The starting design is a 94-residue minibinder that lays its fourth strand alongside a strand of its target, a YlxR family protein from an Oscillospiraceae bacterium.

Target sequence: MKPQRMCVVCREMKEKDQLVRVVKTKESVAIDPTLRASGRGAYVCKSAECIKNAQKRGALERSFSMKISPEIYSALEAMVSDAE

Starting binder sequence: MFEGEGKIKDKDGREFIVKIKARKDKDGYYIFTFFLYDIKEKKLVNAVVLDEENVKSKKAKEFVKQFREAIENKDYKKAFKVALKLAKYILFGQ

Nothing here has been assayed; all structures and effects on binding are a model's predictions.

Binder A47 and V49 make backbone hydrogen bonds with target I31 and V29, respectively. Beside this pairing, binder T33, F35 and L44 cover the target helix bearing E71, A75 and M79, while a binder loop holds target E27 through K56 and S57. Each variant is made from, and compared with, the best design so far, called the working design.

The first variant is V49D+N54Y. V49, on the pairing strand, rests against target S69 and I72, and loop residue N54 grazes target K26, E27 and M66. If the binder undergoes both replacements, the complex is predicted to form far less readily. No reliable pose emerges. Burying a charge beside target I72 is a plausible cause, although the tyrosine may contribute.

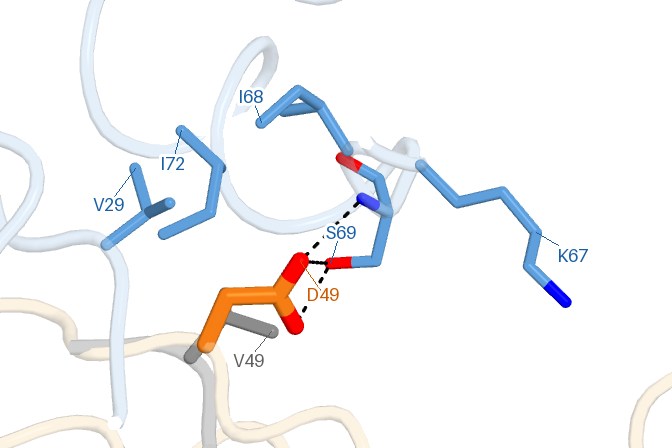
V49D, with the old side chain in gray, the new in orange, and target V29, K67, I68, S69 and I72 in blue. Dashes in these pictures mark polar contacts in a single prediction; the description keeps to bonds found in a majority of the models.

R23K alters a second-strand arginine that only brushes target P70. In the calculations, it appears to compromise binding. The binder can no longer be placed with confidence; since lysine keeps the positive charge, so faint a contact does not explain the loss.

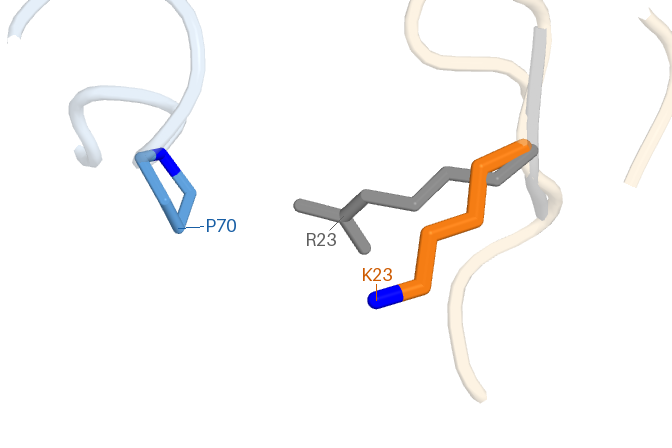
R23K near target P70, with the variant overlaid on the earlier pose.

F35V+K56F changes a third-strand ring lying on target E71 and A75, and a loop residue whose backbone bonds to target E27. The predicted consequence for complex formation is a loss. The pose is uncertain. Valine may be too short to cover the helix, but the two effects cannot be separated.

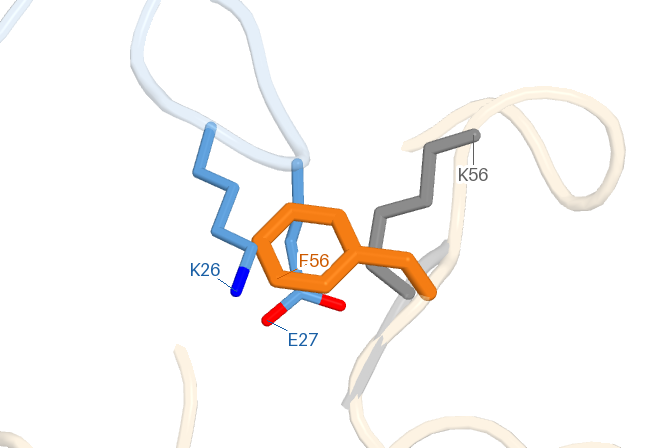
K56F near target K26 and E27, with the variant overlaid on the earlier pose.

L44N replaces a fourth-strand leucine that leans on target M79. Given this replacement, the model expects greatly improved binding, and the variant becomes the working design. Asparagine keeps that contact and adds a hydrogen bond to target D82. Binder I31, F35 and A47 also gain contacts with target E71, A78 and M79, respectively. A small polar side chain probably suits this partly acidic spot and lets the sheet settle against the helix.

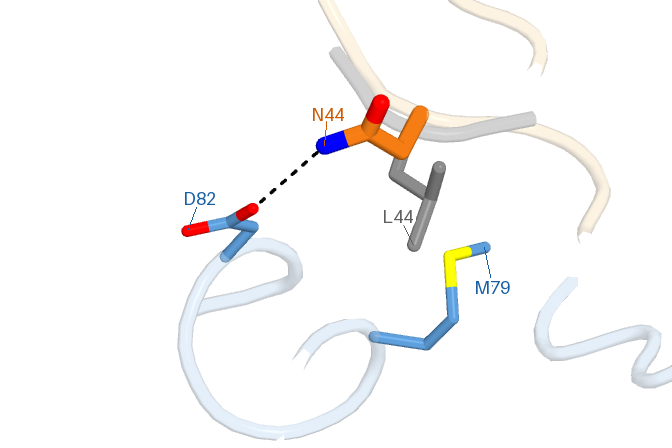
L44N beside target M79 and D82, with the old binder overlaid on the new pose.

I31R+F35Y alters the third strand, where binder I31 meets target E71 and binder F35 covers target A75 and A78. With these replacements, the complex is expected to form much less readily. No dependable pose is found. Although arginine could in principle pair with glutamate, its length, or the tyrosine hydroxyl, may fit poorly against the helix.

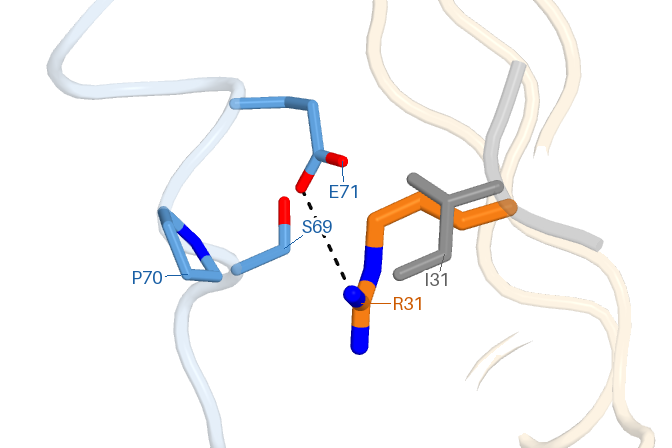
I31R with target S69, P70 and E71.

I31D changes only the binder isoleucine that touches target E71. As modelled, it appears to compromise binding severely. The binder has no well-defined placement. Aspartate may repel the glutamate, but both charges have now fared badly here, which hints that the nonpolar contact itself matters.

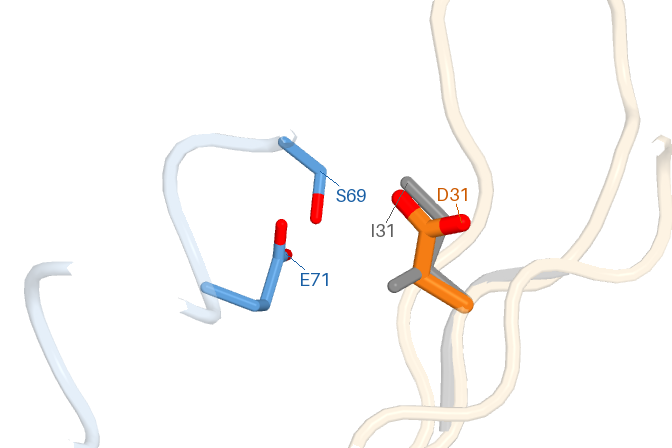
I31D near target S69 and E71, with the variant overlaid on the earlier pose.

N44H exchanges the asparagine that contacts target M79 and bonds to target D82. The computed effect on complex formation is a loss. Histidine keeps both partners and even adds a backbone hydrogen bond to target D82, but binder F35 leaves target A78. The larger ring may gain locally at the expense of the neighboring fit.

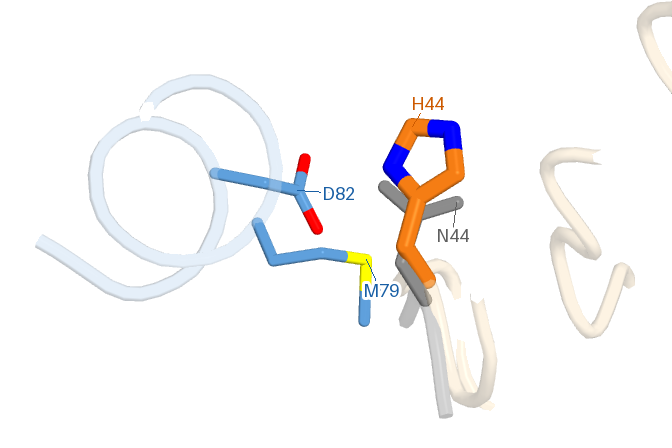
N44H with target M79 and D82.

In V48L+N54K, the original valine sits on target A30 within the strand pairing, and the loop asparagine skims target E27 and M66. Given this pair, the model expects sharply diminished binding. It offers no trustworthy pose. Leucine, bulkier and less suited to strands, may disturb the pairing, though both variants that alter N54 have done poorly.

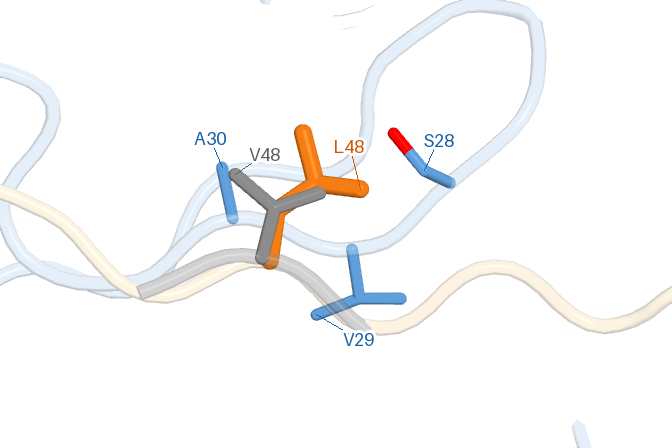
V48L with target S28, V29 and A30.

A47V enlarges a fourth-strand alanine that pairs with the backbone of target I31 and nestles against that residue and target M79. The complex is predicted to form about as readily, and the working design keeps alanine. Valine preserves the backbone bond and touches target A75, while binder R23 reaches target E71. However, binder F35 loses target A75 and A78, and binder N44 loses target M79, so gains and losses may cancel.

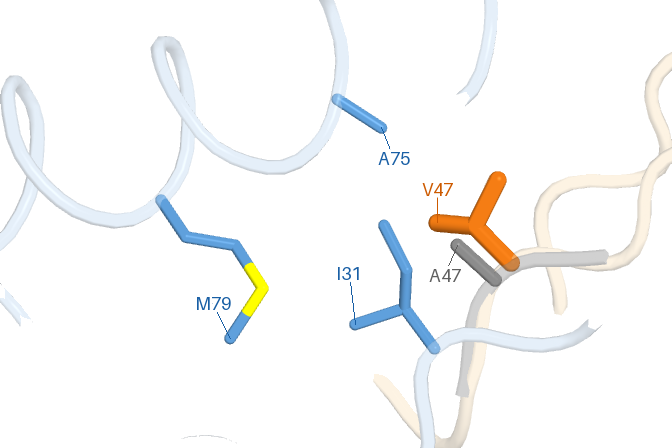
A47V with target I31, A75 and M79.

F35W expands the third-strand ring that covers target A75 and A78. In the prediction, this appears to weaken binding. Tryptophan extends to target M79 and binder R23 meets target E71, but binder N44 and A47 both lose the methionine. The larger ring seems to take over a surface its neighbors already served.

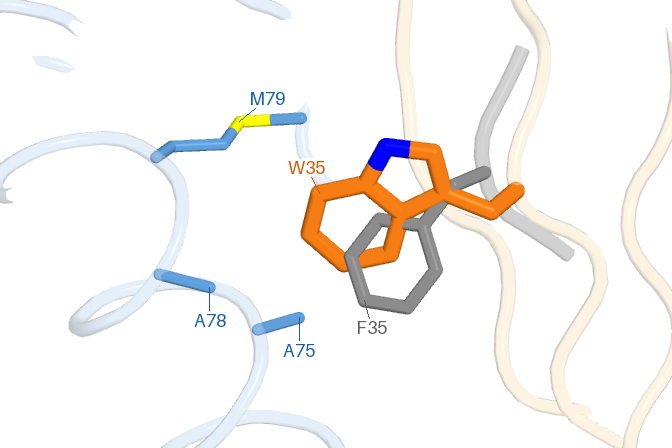
F35W with target A75, A78 and M79.

D51Y replaces a fourth-strand aspartate that forms a salt bridge with target K67. The predicted result for complex formation is a large loss. Tyrosine lies against target V29, M66 and S69 and bonds to the serine's backbone. Yet the salt bridge is gone, binder I31 leaves target E71, and binder N44 and A47 leave target M79, suggesting that the ring levers the sheet away from the helix.

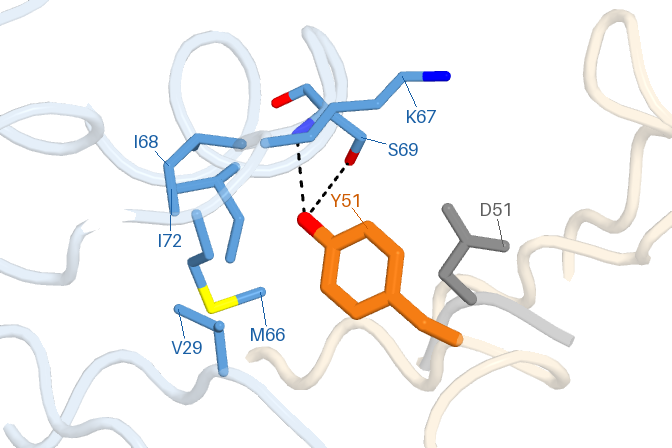
D51Y with target residues including V29, M66, K67 and S69.

N46L changes a fourth-strand asparagine in only glancing contact with target A30, I31 and M79. Given this replacement, the model expects improved binding, and it joins L44N in the working design. Leucine rests against target D32. It probably extends side-chain packing along the paired strands, since even a charged residue offers some carbon surface.

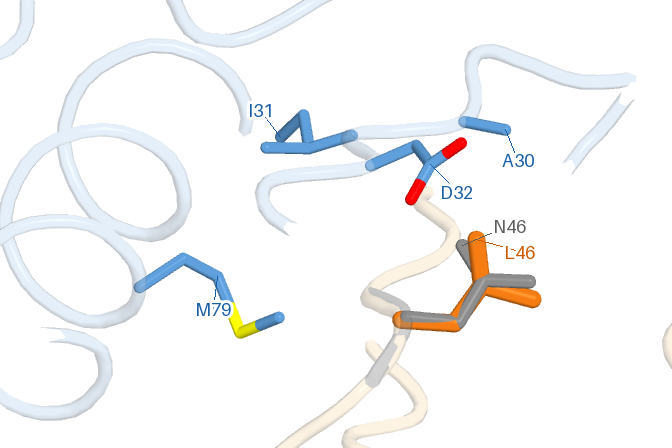
N46L with target A30, I31, D32 and M79.

N44S+V49F alters two fourth-strand residues: N44 engages target M79 and D82, while V49 pairs with target V29 and touches target E71 and I72. With both replacements, the complex is predicted to form far less readily. Serine merely grazes target P33. Phenylalanine keeps valine's contacts and adds target I31 and A75, but binder F35 loses target A75, A78 and M79. Crowding by the new ring, the lost asparagine contacts, or both could be responsible.

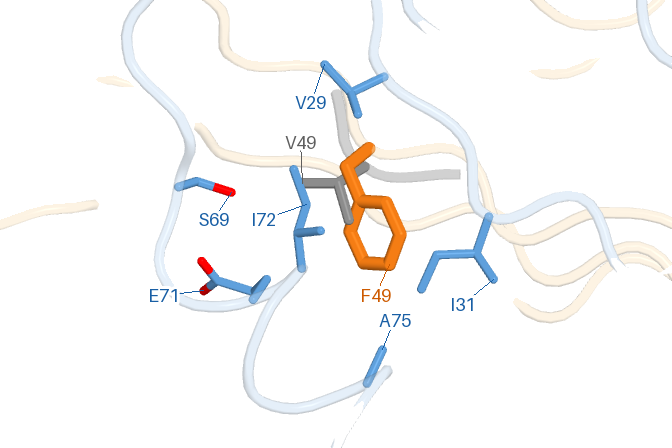
V49F with target V29, I31, S69, E71, I72 and A75.

D25E+K56M involves a second-strand aspartate, now without a steady target partner, and the loop lysine whose backbone bonds to target E27. The pair appears neutral for computed binding and is not kept. Glutamate forms a salt bridge with target K67, perhaps too exposed to add much. Methionine retains the backbone bond, which needs no particular side chain.

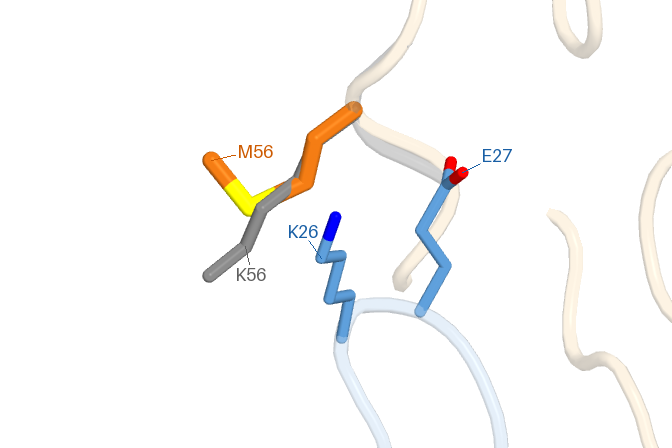
K56M with target K26 and E27.

In D51E+V55A, the strand aspartate at this stage only brushes target K67, and the loop valine lightly touches target E27. The predicted consequence for complex formation is a gain, and both replacements enter the working design. Glutamate makes a hydrogen bond to target S69, while alanine remains in faint contact with target E27. Extra reach without tyrosine's bulk may help, but neither replacement is tested alone.

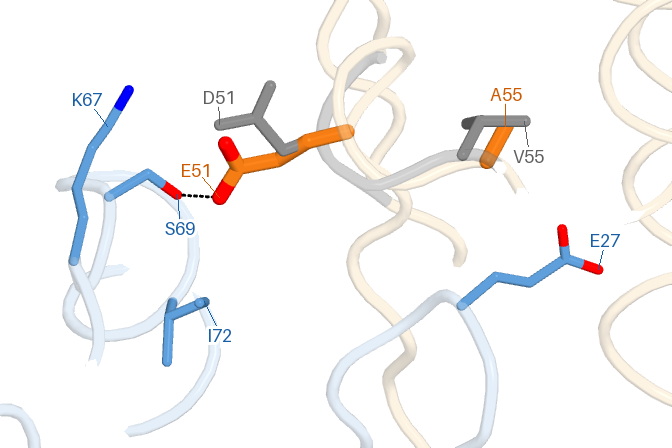
D51E+V55A with target E27, K67, S69 and I72.

K88A shortens a lysine in the binder's second helix that has no lasting contact with the target. Given this replacement, the model expects essentially unaltered binding, and the lysine stays. Alanine makes no steady contact either, as suits a position away from the interface.

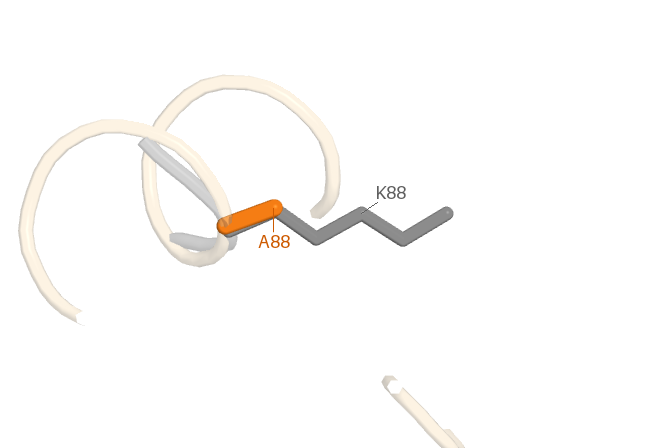
K88A, with no target residue near enough to be drawn.

A60S adds a hydroxyl to a first-helix alanine that just reaches target E27. The complex is predicted to form about as readily, so the working design is unchanged. Serine makes a hydrogen bond to that glutamate, which may only repay the cost of displacing water.

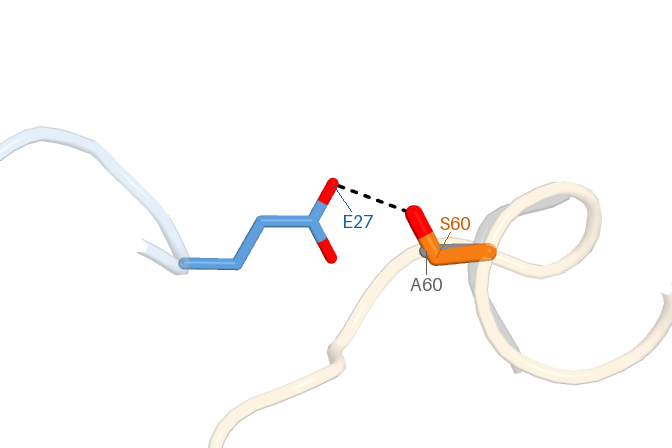
A60S with target E27.

The best design overall carries L44N+N46L+D51E+V55A. It is predicted to bind far better than the starting design, and its interface is modelled with confidence.

Final binder sequence: MFEGEGKIKDKDGREFIVKIKARKDKDGYYIFTFFLYDIKEKKNVLAVVLEEENAKSKKAKEFVKQFREAIENKDYKKAFKVALKLAKYILFGQ

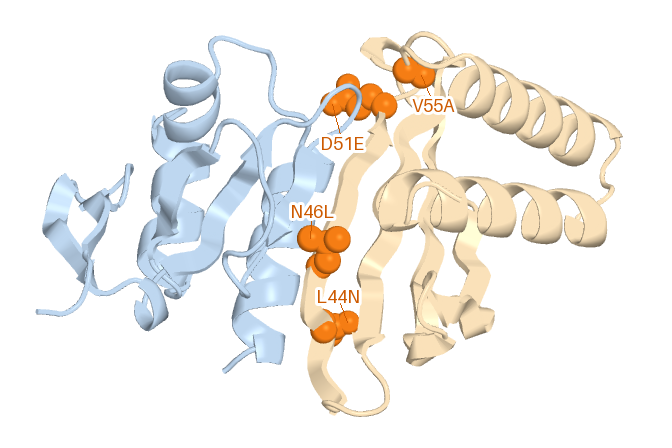
The final complex, with the target in pale blue, the binder in pale orange, and side chains that differ from the start as orange spheres.

Against this target, the predictions favor a binder strand that pairs with target V29 and I31 through compact residues, V49 and A47. Beside them, nonpolar binder V45, L46, V48 and L50 meet target T34, D32, A30 and E27, respectively. The target helix is best covered by binder I31 against target E71 and a phenylalanine at binder position 35 across target A75, A78 and M79. Polar side chains suit the margins: asparagine at binder position 44 beside target M79 (its bond to target D82 does not persist in the final model), arginine at 23 for target E71, and glutamate at 51, tested only with A55, for target S69. The binder loop at 56 and 57 holds target E27 through backbone bonds and a serine hydroxyl.

The predictions disfavor aspartate at binder position 31, lysine at 23, and bulky replacements at 35, 44 and 51. Paired replacements also caution against charge or bulk at 49 and leucine at 48. An added contact is no guarantee of better predicted binding, especially when it costs the sheet its hold on the target helix.